The target is an ester cyclase from Actinomycetota.

Target sequence: MEDTRAEDVMRAMVTMFASGDPSLATDFVDESYLDHQGLGEGPLRGVHGFAFVVRTNFASYRDLDVRIEDLFASGDRVVARITWQGHRINGEYVVRRTIDILRIENGRAVEHWGAAS

Starting minibinder: MSEEAEKKKRELARKLRRIVRANGGDPDKIAKAADEFDKSLEELGLLEPGKFTSRKEIQKIVEED

Modelled complex:
């Protein structure tokens, strides 16, 4: 129930990353959203910050594939273990693995932490 | 949409196309160009606050001509 909604928010955000299309952002990402990781140029906030990350990450690959390996929710947190792979623009094949945590309020993501291995 | 708004939108689209075509190997610049395009459309009242031009629509703009 509550855990199911939190997991659905994570899945929807991953789907936007996989497609490079942030069109669903207002349904799943809150206006107060804070992304602690960003992509390197200052803090990323709100639905616009999220959309920037979605677009930048997608544009860095020619053929991005994104797979959720583990997904679980507890309280107001949802955690995913994610594999990102594909060819970079220069042709190099890469595999990135991340652990991502979202804090959920009122069925929307309000905060994100991420770590890569 | 007014004739002036249409002219401004065409100018914004040309700017987006120029930047994206010139920066095909730079994901940050491509994403920034799309973000600036959306913000400019919002300022003109041509895009609802919090909405985003879809990837497909941006691709069409870039591939025009």
């Amino acid at each position: 129930m509550e855990d199911t909604r939190a997991e659905d928010v994570m899945r929807a955000m991953v789907t936007m990353f996989a497609s490079g299309d942030p069109s669903l952002a207002t349904d799943f990402v809150d206006e107060s959203y804070l992304d602690h990781q960003g992509l390197g140029e200052g803090p990323l906030r709100g639905v616009h910050g999220f959309a920037f990350v979605v677009r930048t990450n997608f544009a860095s690959y020619r053929d991005l594939d994104v797979r959720i390996e583990d997904l679980f929710a507890s309280g107001d947190r949802v955690v995913a273990r994610i594999t990102w792979q594909g060819h970079r623009i220069n042709g190099e094949y890469v595999v990135r693995r991340t652990i991502d945590i979202l804090r959920i309020e009122n069925g929307r993501a309000v905060e994100h932490w991420g770590a890569a291995s | 949409m007014s004739e002036e708004a249409e002219k401004k939108k065409r100018e914004l689209a040309r700017k987006l196309r120029r930047i994206v075509r010139a920066n095909g190997g730079d994901p940050d610049k491509i994403a920034k160009a799309a973000d600036e395009f959306d913000k400019s459309l919002e300022e003109l009242g041509l895009l609802e606050p919090g909405k985003f031009t879809s990837r497909k629509e941006i691709q069409k703009i870039v591939e025009e001509d």

All structures and binding outcomes described here come from computation, and none has been measured.

The first mutant carries A34M, in the binder's second helix, where the alanine rests against target R55. It ranks far lower than the starting design, and the model cannot place it reliably on the target. A long side chain with no charge to offer may be a poor partner for this arginine.

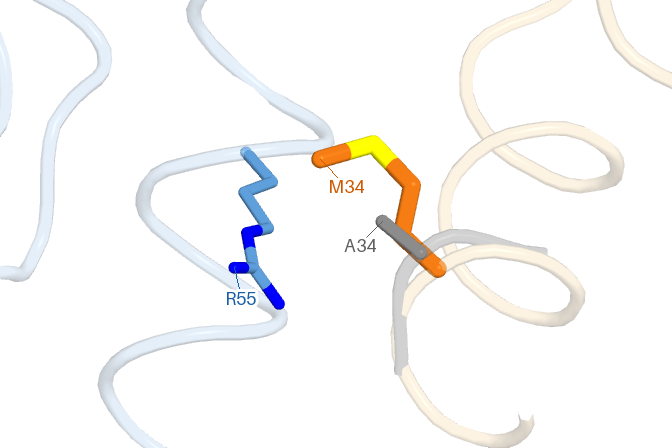
A34M overlaid on the earlier pose, with the old side chain in gray, the new one in orange and target R55 in blue. Each close-up shows one of several predicted models, with close polar atoms joined by dashes; a bond that most other predictions lack is treated as absent in the text.

G50R changes a binder loop glycine that grazes target T26, V47 and H48. The mutation is predicted to destabilize the complex severely. No convincing bound arrangement emerges, perhaps because the loop needs a backbone shape that glycine adopts easily, or has no room for a large side chain.

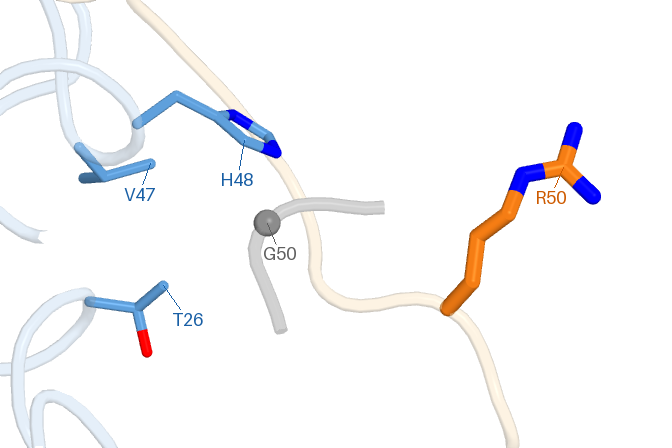
G50R on the earlier pose, with target T26, V47 and H48.

G50Y puts an uncharged aromatic ring at the same lightly touching position. This mutant also falls far below the start in the ranking, with no dependable pose. Since arginine and tyrosine fare alike, bulk or lost backbone freedom is a likelier cause than charge.

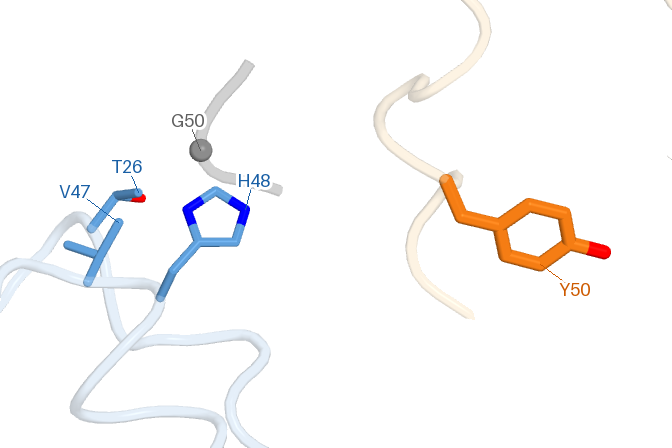
G50Y on the earlier pose, with target T26, V47 and H48.

Binder P27, at the beginning of the second helix, sits against target T56, A59 and S60. Mutating it, P27L, gives a design that greatly underperforms the start in silico. Its placement is uncertain, but proline's compact ring plausibly both fits this patch and sets the start of the helix.

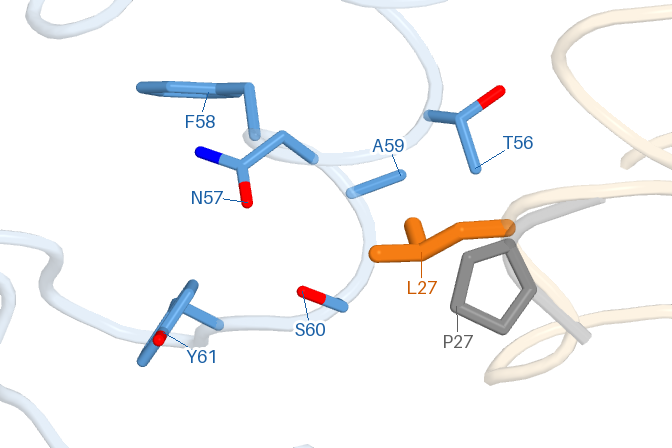
P27L on the earlier pose, with the target stretch from T56 to Y61.

D38E lengthens the second-helix side chain that forms a salt bridge with target R55. The mutant ranks far lower than the start and has no well-defined binding mode. The charge is unchanged, which suggests that the bridge depends on the particular reach of aspartate.

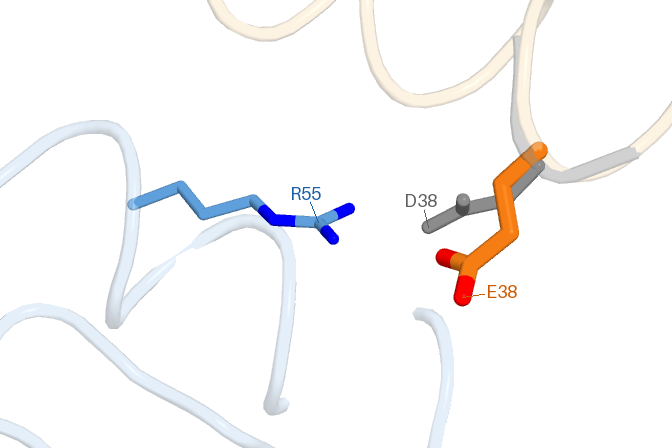
D38E on the earlier pose, beside target R55.

F52Y adds a hydroxyl to a binder loop phenylalanine nestled among target P22, V47, H48 and A51. The prediction is a strongly destabilized complex, with no trustworthy pose. A polar group in this largely nonpolar site would probably lose its water without finding a hydrogen-bond partner, and it may simply not fit.

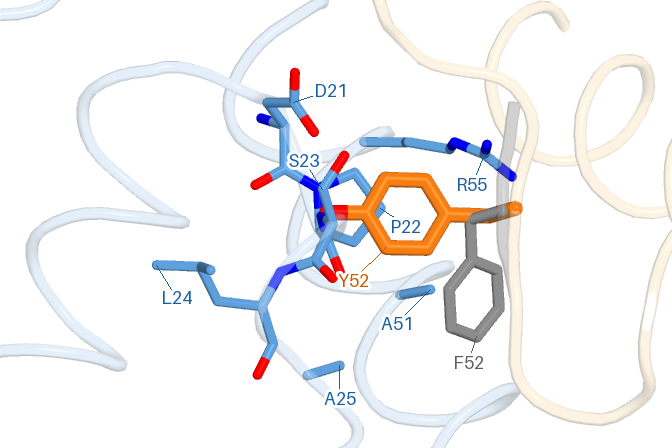
Binder F52Y on the earlier pose, with target residues including P22, A25, A51 and R55.

D35F replaces a second-helix aspartate that only brushes target H48 and R55. In silico it underperforms the start by a wide margin, and the model settles on no clear complex. The ring may crowd the interface, or the negative charge may matter more than such light contact implies.

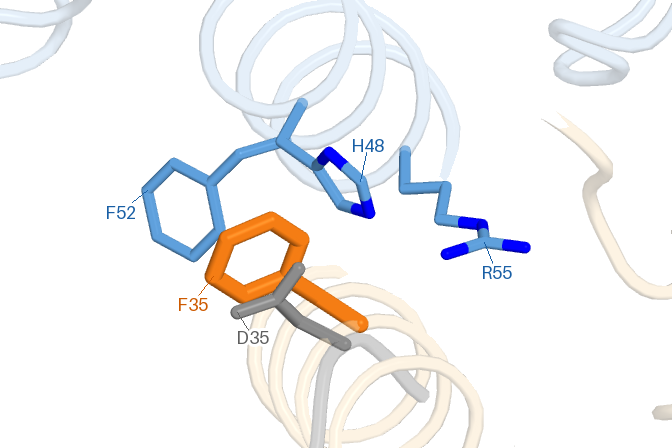
D35F on the earlier pose, with target H48, F52 and R55.

K32D reverses the charge of a second-helix lysine that lies against target F52. It ranks far below the start and cannot be positioned with confidence. Aspartate lacks lysine's long hydrocarbon stem and is less suited to a helix, and either difference, or the charge itself, could be responsible.

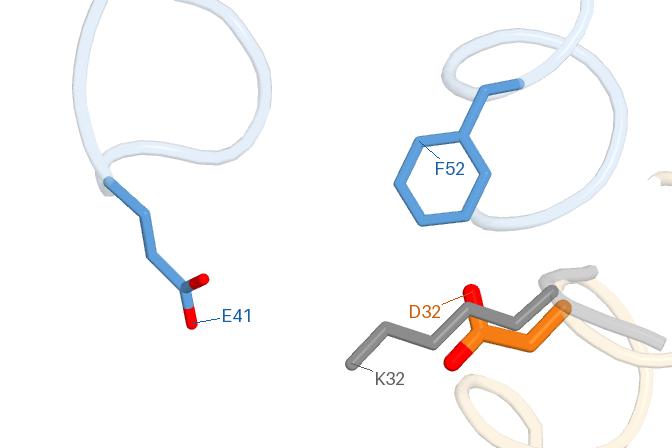
K32D with target E41 and F52.

L12A trims a leucine in the binder's first helix that has no consistent contact with the target. This mutant ranks higher than the start and becomes the best design so far, so L12A is carried forward. The alanine makes no lasting contact either, leaving the gain unexplained at this position. A small shift in how the binder's helices pack is one possibility.

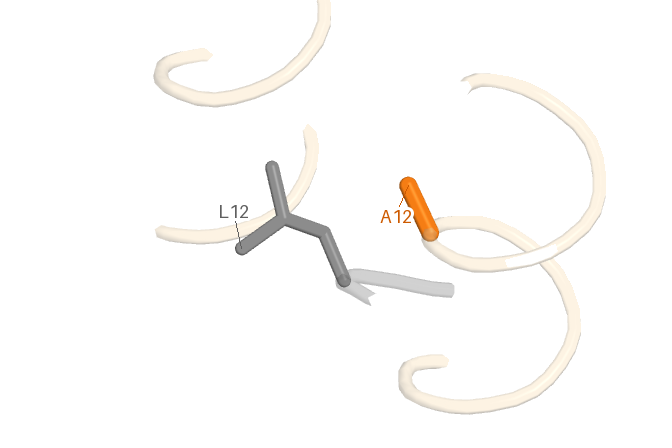
L12A, with no target residue near enough to be drawn.

On the L12A background, D35S puts a small neutral side chain in place of the aspartate that skims target H48 and R55. It is predicted to destabilize the complex greatly. The serine makes only glancing contact with target F52 and R55, and elsewhere binder P27 loses its packing against target I89. With both small and large replacements faring badly, loss of the negative charge looks a better explanation than crowding.

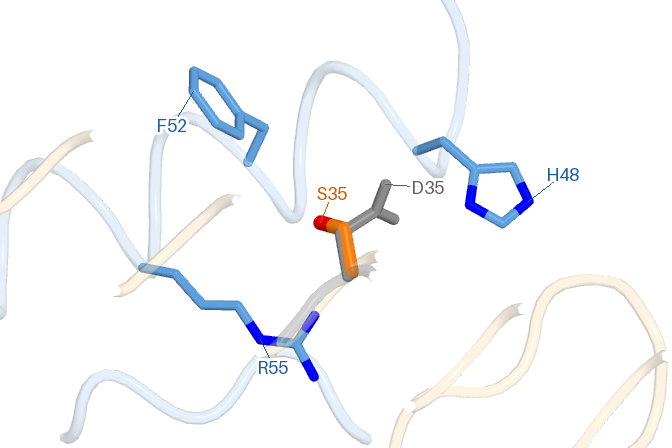
D35S with target H48, F52 and R55.

F52Y is now tried alongside L12A, where the binder's phenylalanine contacts target A25 as well as P22, V47, H48 and A51. The mutant ranks far lower than the best design so far, again without a reliable pose. The apparent intolerance of a hydroxyl thus holds in both backgrounds.

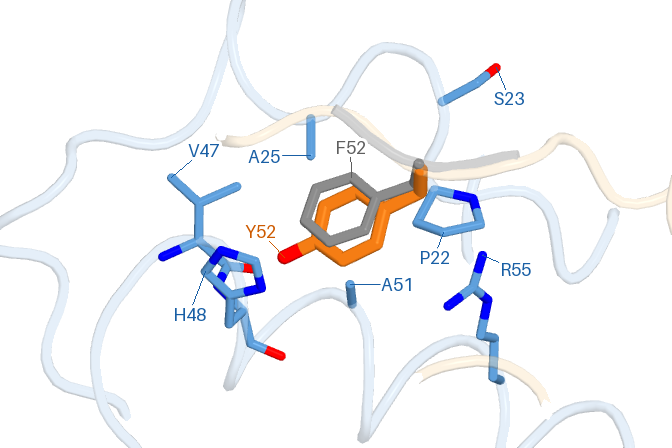
Binder F52Y on the earlier pose, with target residues including P22, A25, V47, H48 and A51.

D38Y exchanges the binder aspartate that pairs with target R55 for a tyrosine. It badly underperforms the best design so far in silico, and its position on the target is unresolved. Tyrosine cannot form the salt bridge, and together with D38E this suggests that both charge and length matter here.

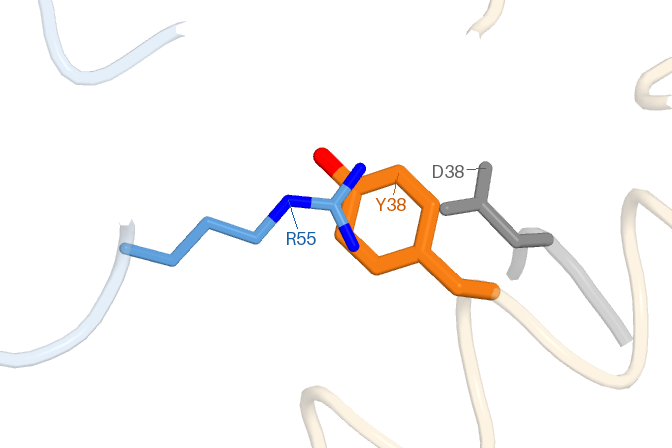
D38Y on the earlier pose, beside target R55.

A5D introduces a charge in the first helix, at an alanine with no sustained target contact. The ranking is essentially unchanged, and the mutation is not kept. The aspartate also stays out of the interface, which is presumably why it matters so little.

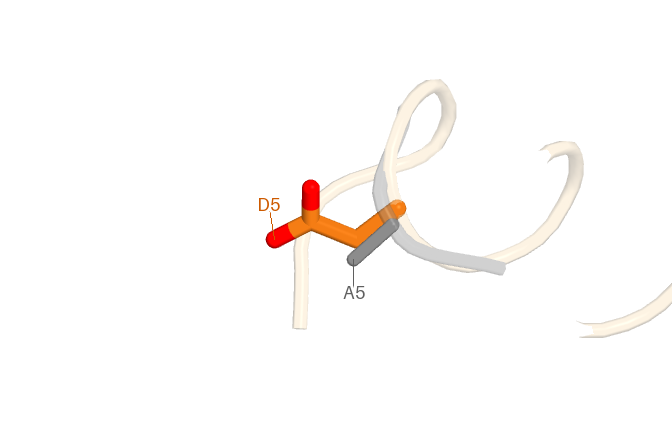
A5D, with no target residue close enough to show.

D35K places a positive charge where the binder's aspartate lightly meets target H48 and R55. The result ranks far lower than the best design so far, with no credible bound structure. Aromatic, small polar and basic replacements have now all done poorly. Each removes the carboxylate, which may be attracted to target R55 even without a direct salt bridge.

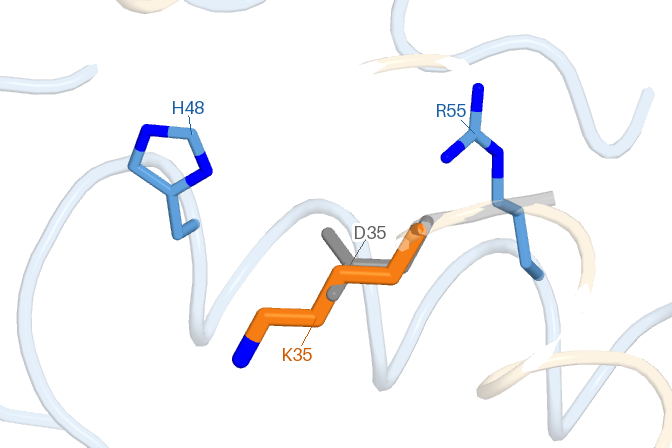
D35K on the earlier pose, with target H48 and R55.

G25V adds a branched side chain in the loop before the second helix, where the glycine just reaches target I89. A large destabilization of the complex is predicted, and the binder finds no definite placement. So faint a contact explains little; more likely the turn needs backbone angles that valine resists.

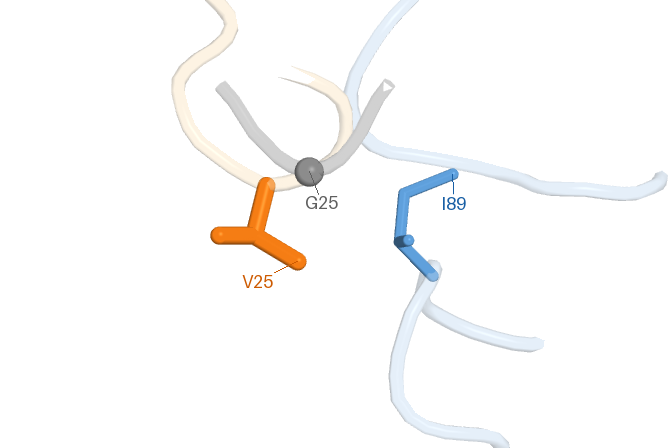
G25V with target I89.

D28Y changes an aspartate early in the second helix that makes marginal contact with target F52 and T56. The mutant outperforms the best design so far in silico, and D28Y is kept along with L12A. The tyrosine now packs against target F52. An aromatic ring probably covers that nonpolar side chain better than a short, charged group can.

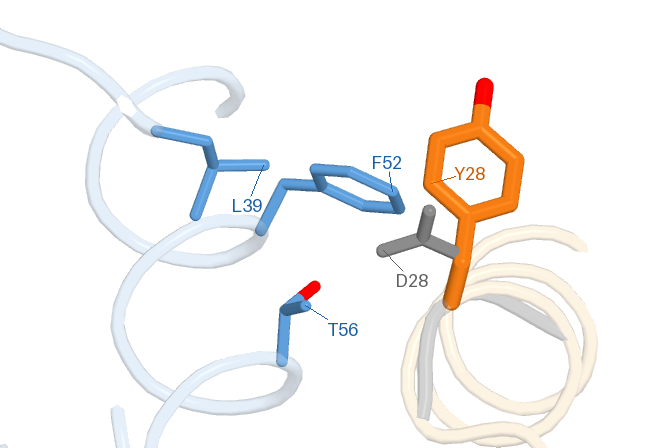
D28Y with target L39, F52 and T56.

A34E returns to the binder alanine that leans on target R55. It is predicted to stabilize the complex and joins L12A and D28Y in the best design so far. The glutamate keeps the packing and adds a salt bridge to target R55. Elsewhere, binder F52 gains contact with that arginine, while binder R55 forms a hydrogen bond to the backbone of target G20 and comes close to target R55, a potentially repulsive pairing. The contrast with the similarly long methionine points to charge as the useful feature, although A34M was tested without the other two mutations.

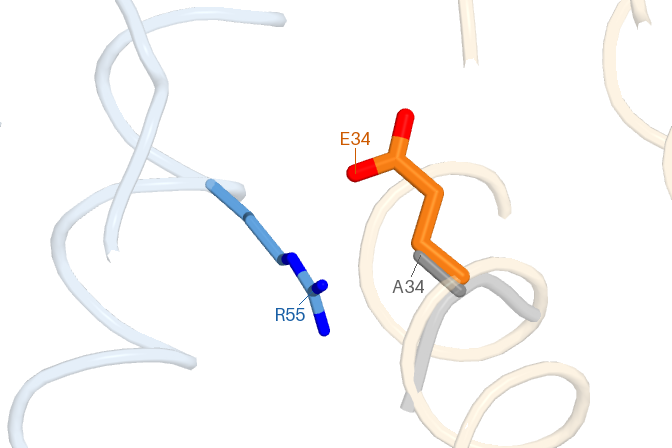
A34E beside target R55.

K56E reverses the charge of a third-helix lysine at the fringe of target D21. The mutant ranks about level with the best design so far and is not carried forward. Glutamate touches D21 just as faintly, so the two side chains are probably too loosely associated for charge to count.

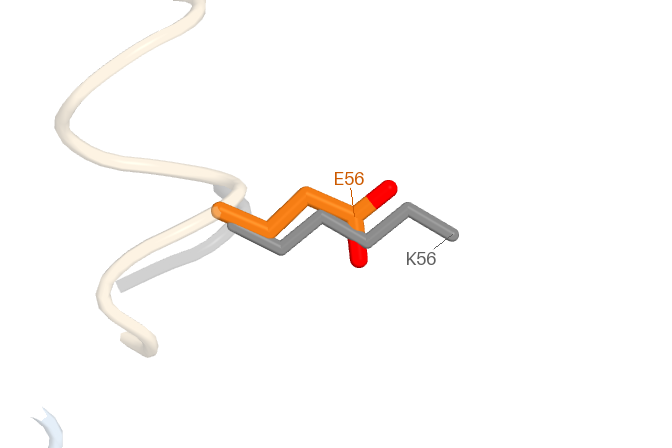
K56E, with no target residue within drawing distance.

P27L is tested with L12A, D28Y and A34E in place, the proline still lying against target T56, A59 and S60. It ranks far lower than the best design so far and yields no reliable complex. The gains elsewhere apparently cannot make up for proline's shape or rigidity.

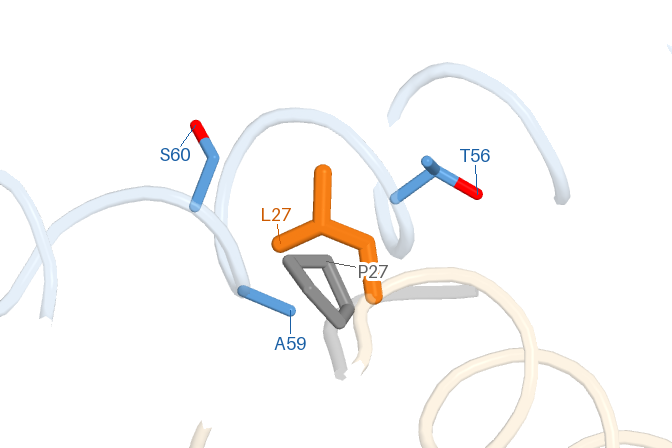
P27L with target T56, A59 and S60.

The best design overall combines L12A, D28Y and A34E. It ranks far higher than the start, and its interface is predicted with confidence.

Final sequence: MSEEAEKKKREAARKLRRIVRANGGDPYKIAKAEDEFDKSLEELGLLEPGKFTSRKEIQKIVEED

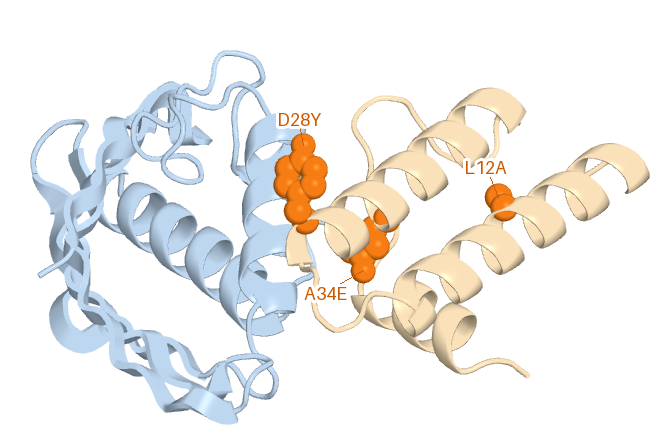
The final complex, with the target in pale blue, the binder in pale orange and the side chains that differ from the start as orange spheres.

The predictions favor a binder that surrounds target R55 with acidic side chains: glutamate at 34 and aspartate at 38 for salt bridges, with aspartate at 35 nearby. Binder T53 adds a backbone hydrogen bond to the same arginine. They also favor close packing along the second helix, with proline at 27 against target T56, A59 and S60, tyrosine at 28 against target F52, I30 against target A59, and the small A31 against target F52, R55 and T56.

In the following loop, the preferred residue at binder position 52 is phenylalanine, seated among target P22, A25, V47, H48, A51 and R55. On either side, binder K51 forms a hydrogen bond to target T26 and binder R55 engages target G20 and D21, though no mutant tests these contacts.

The changes to avoid, by these predictions, are larger residues at binder glycines 25 and 50, leucine at 27, aspartate at 32, methionine at 34, loss of the acid at 35, a longer or aromatic side chain at 38, and a hydroxyl on the ring at 52. Away from the core of the interface, alanine is favored over leucine at 12, while acidic replacements at 5 and 56 make little difference.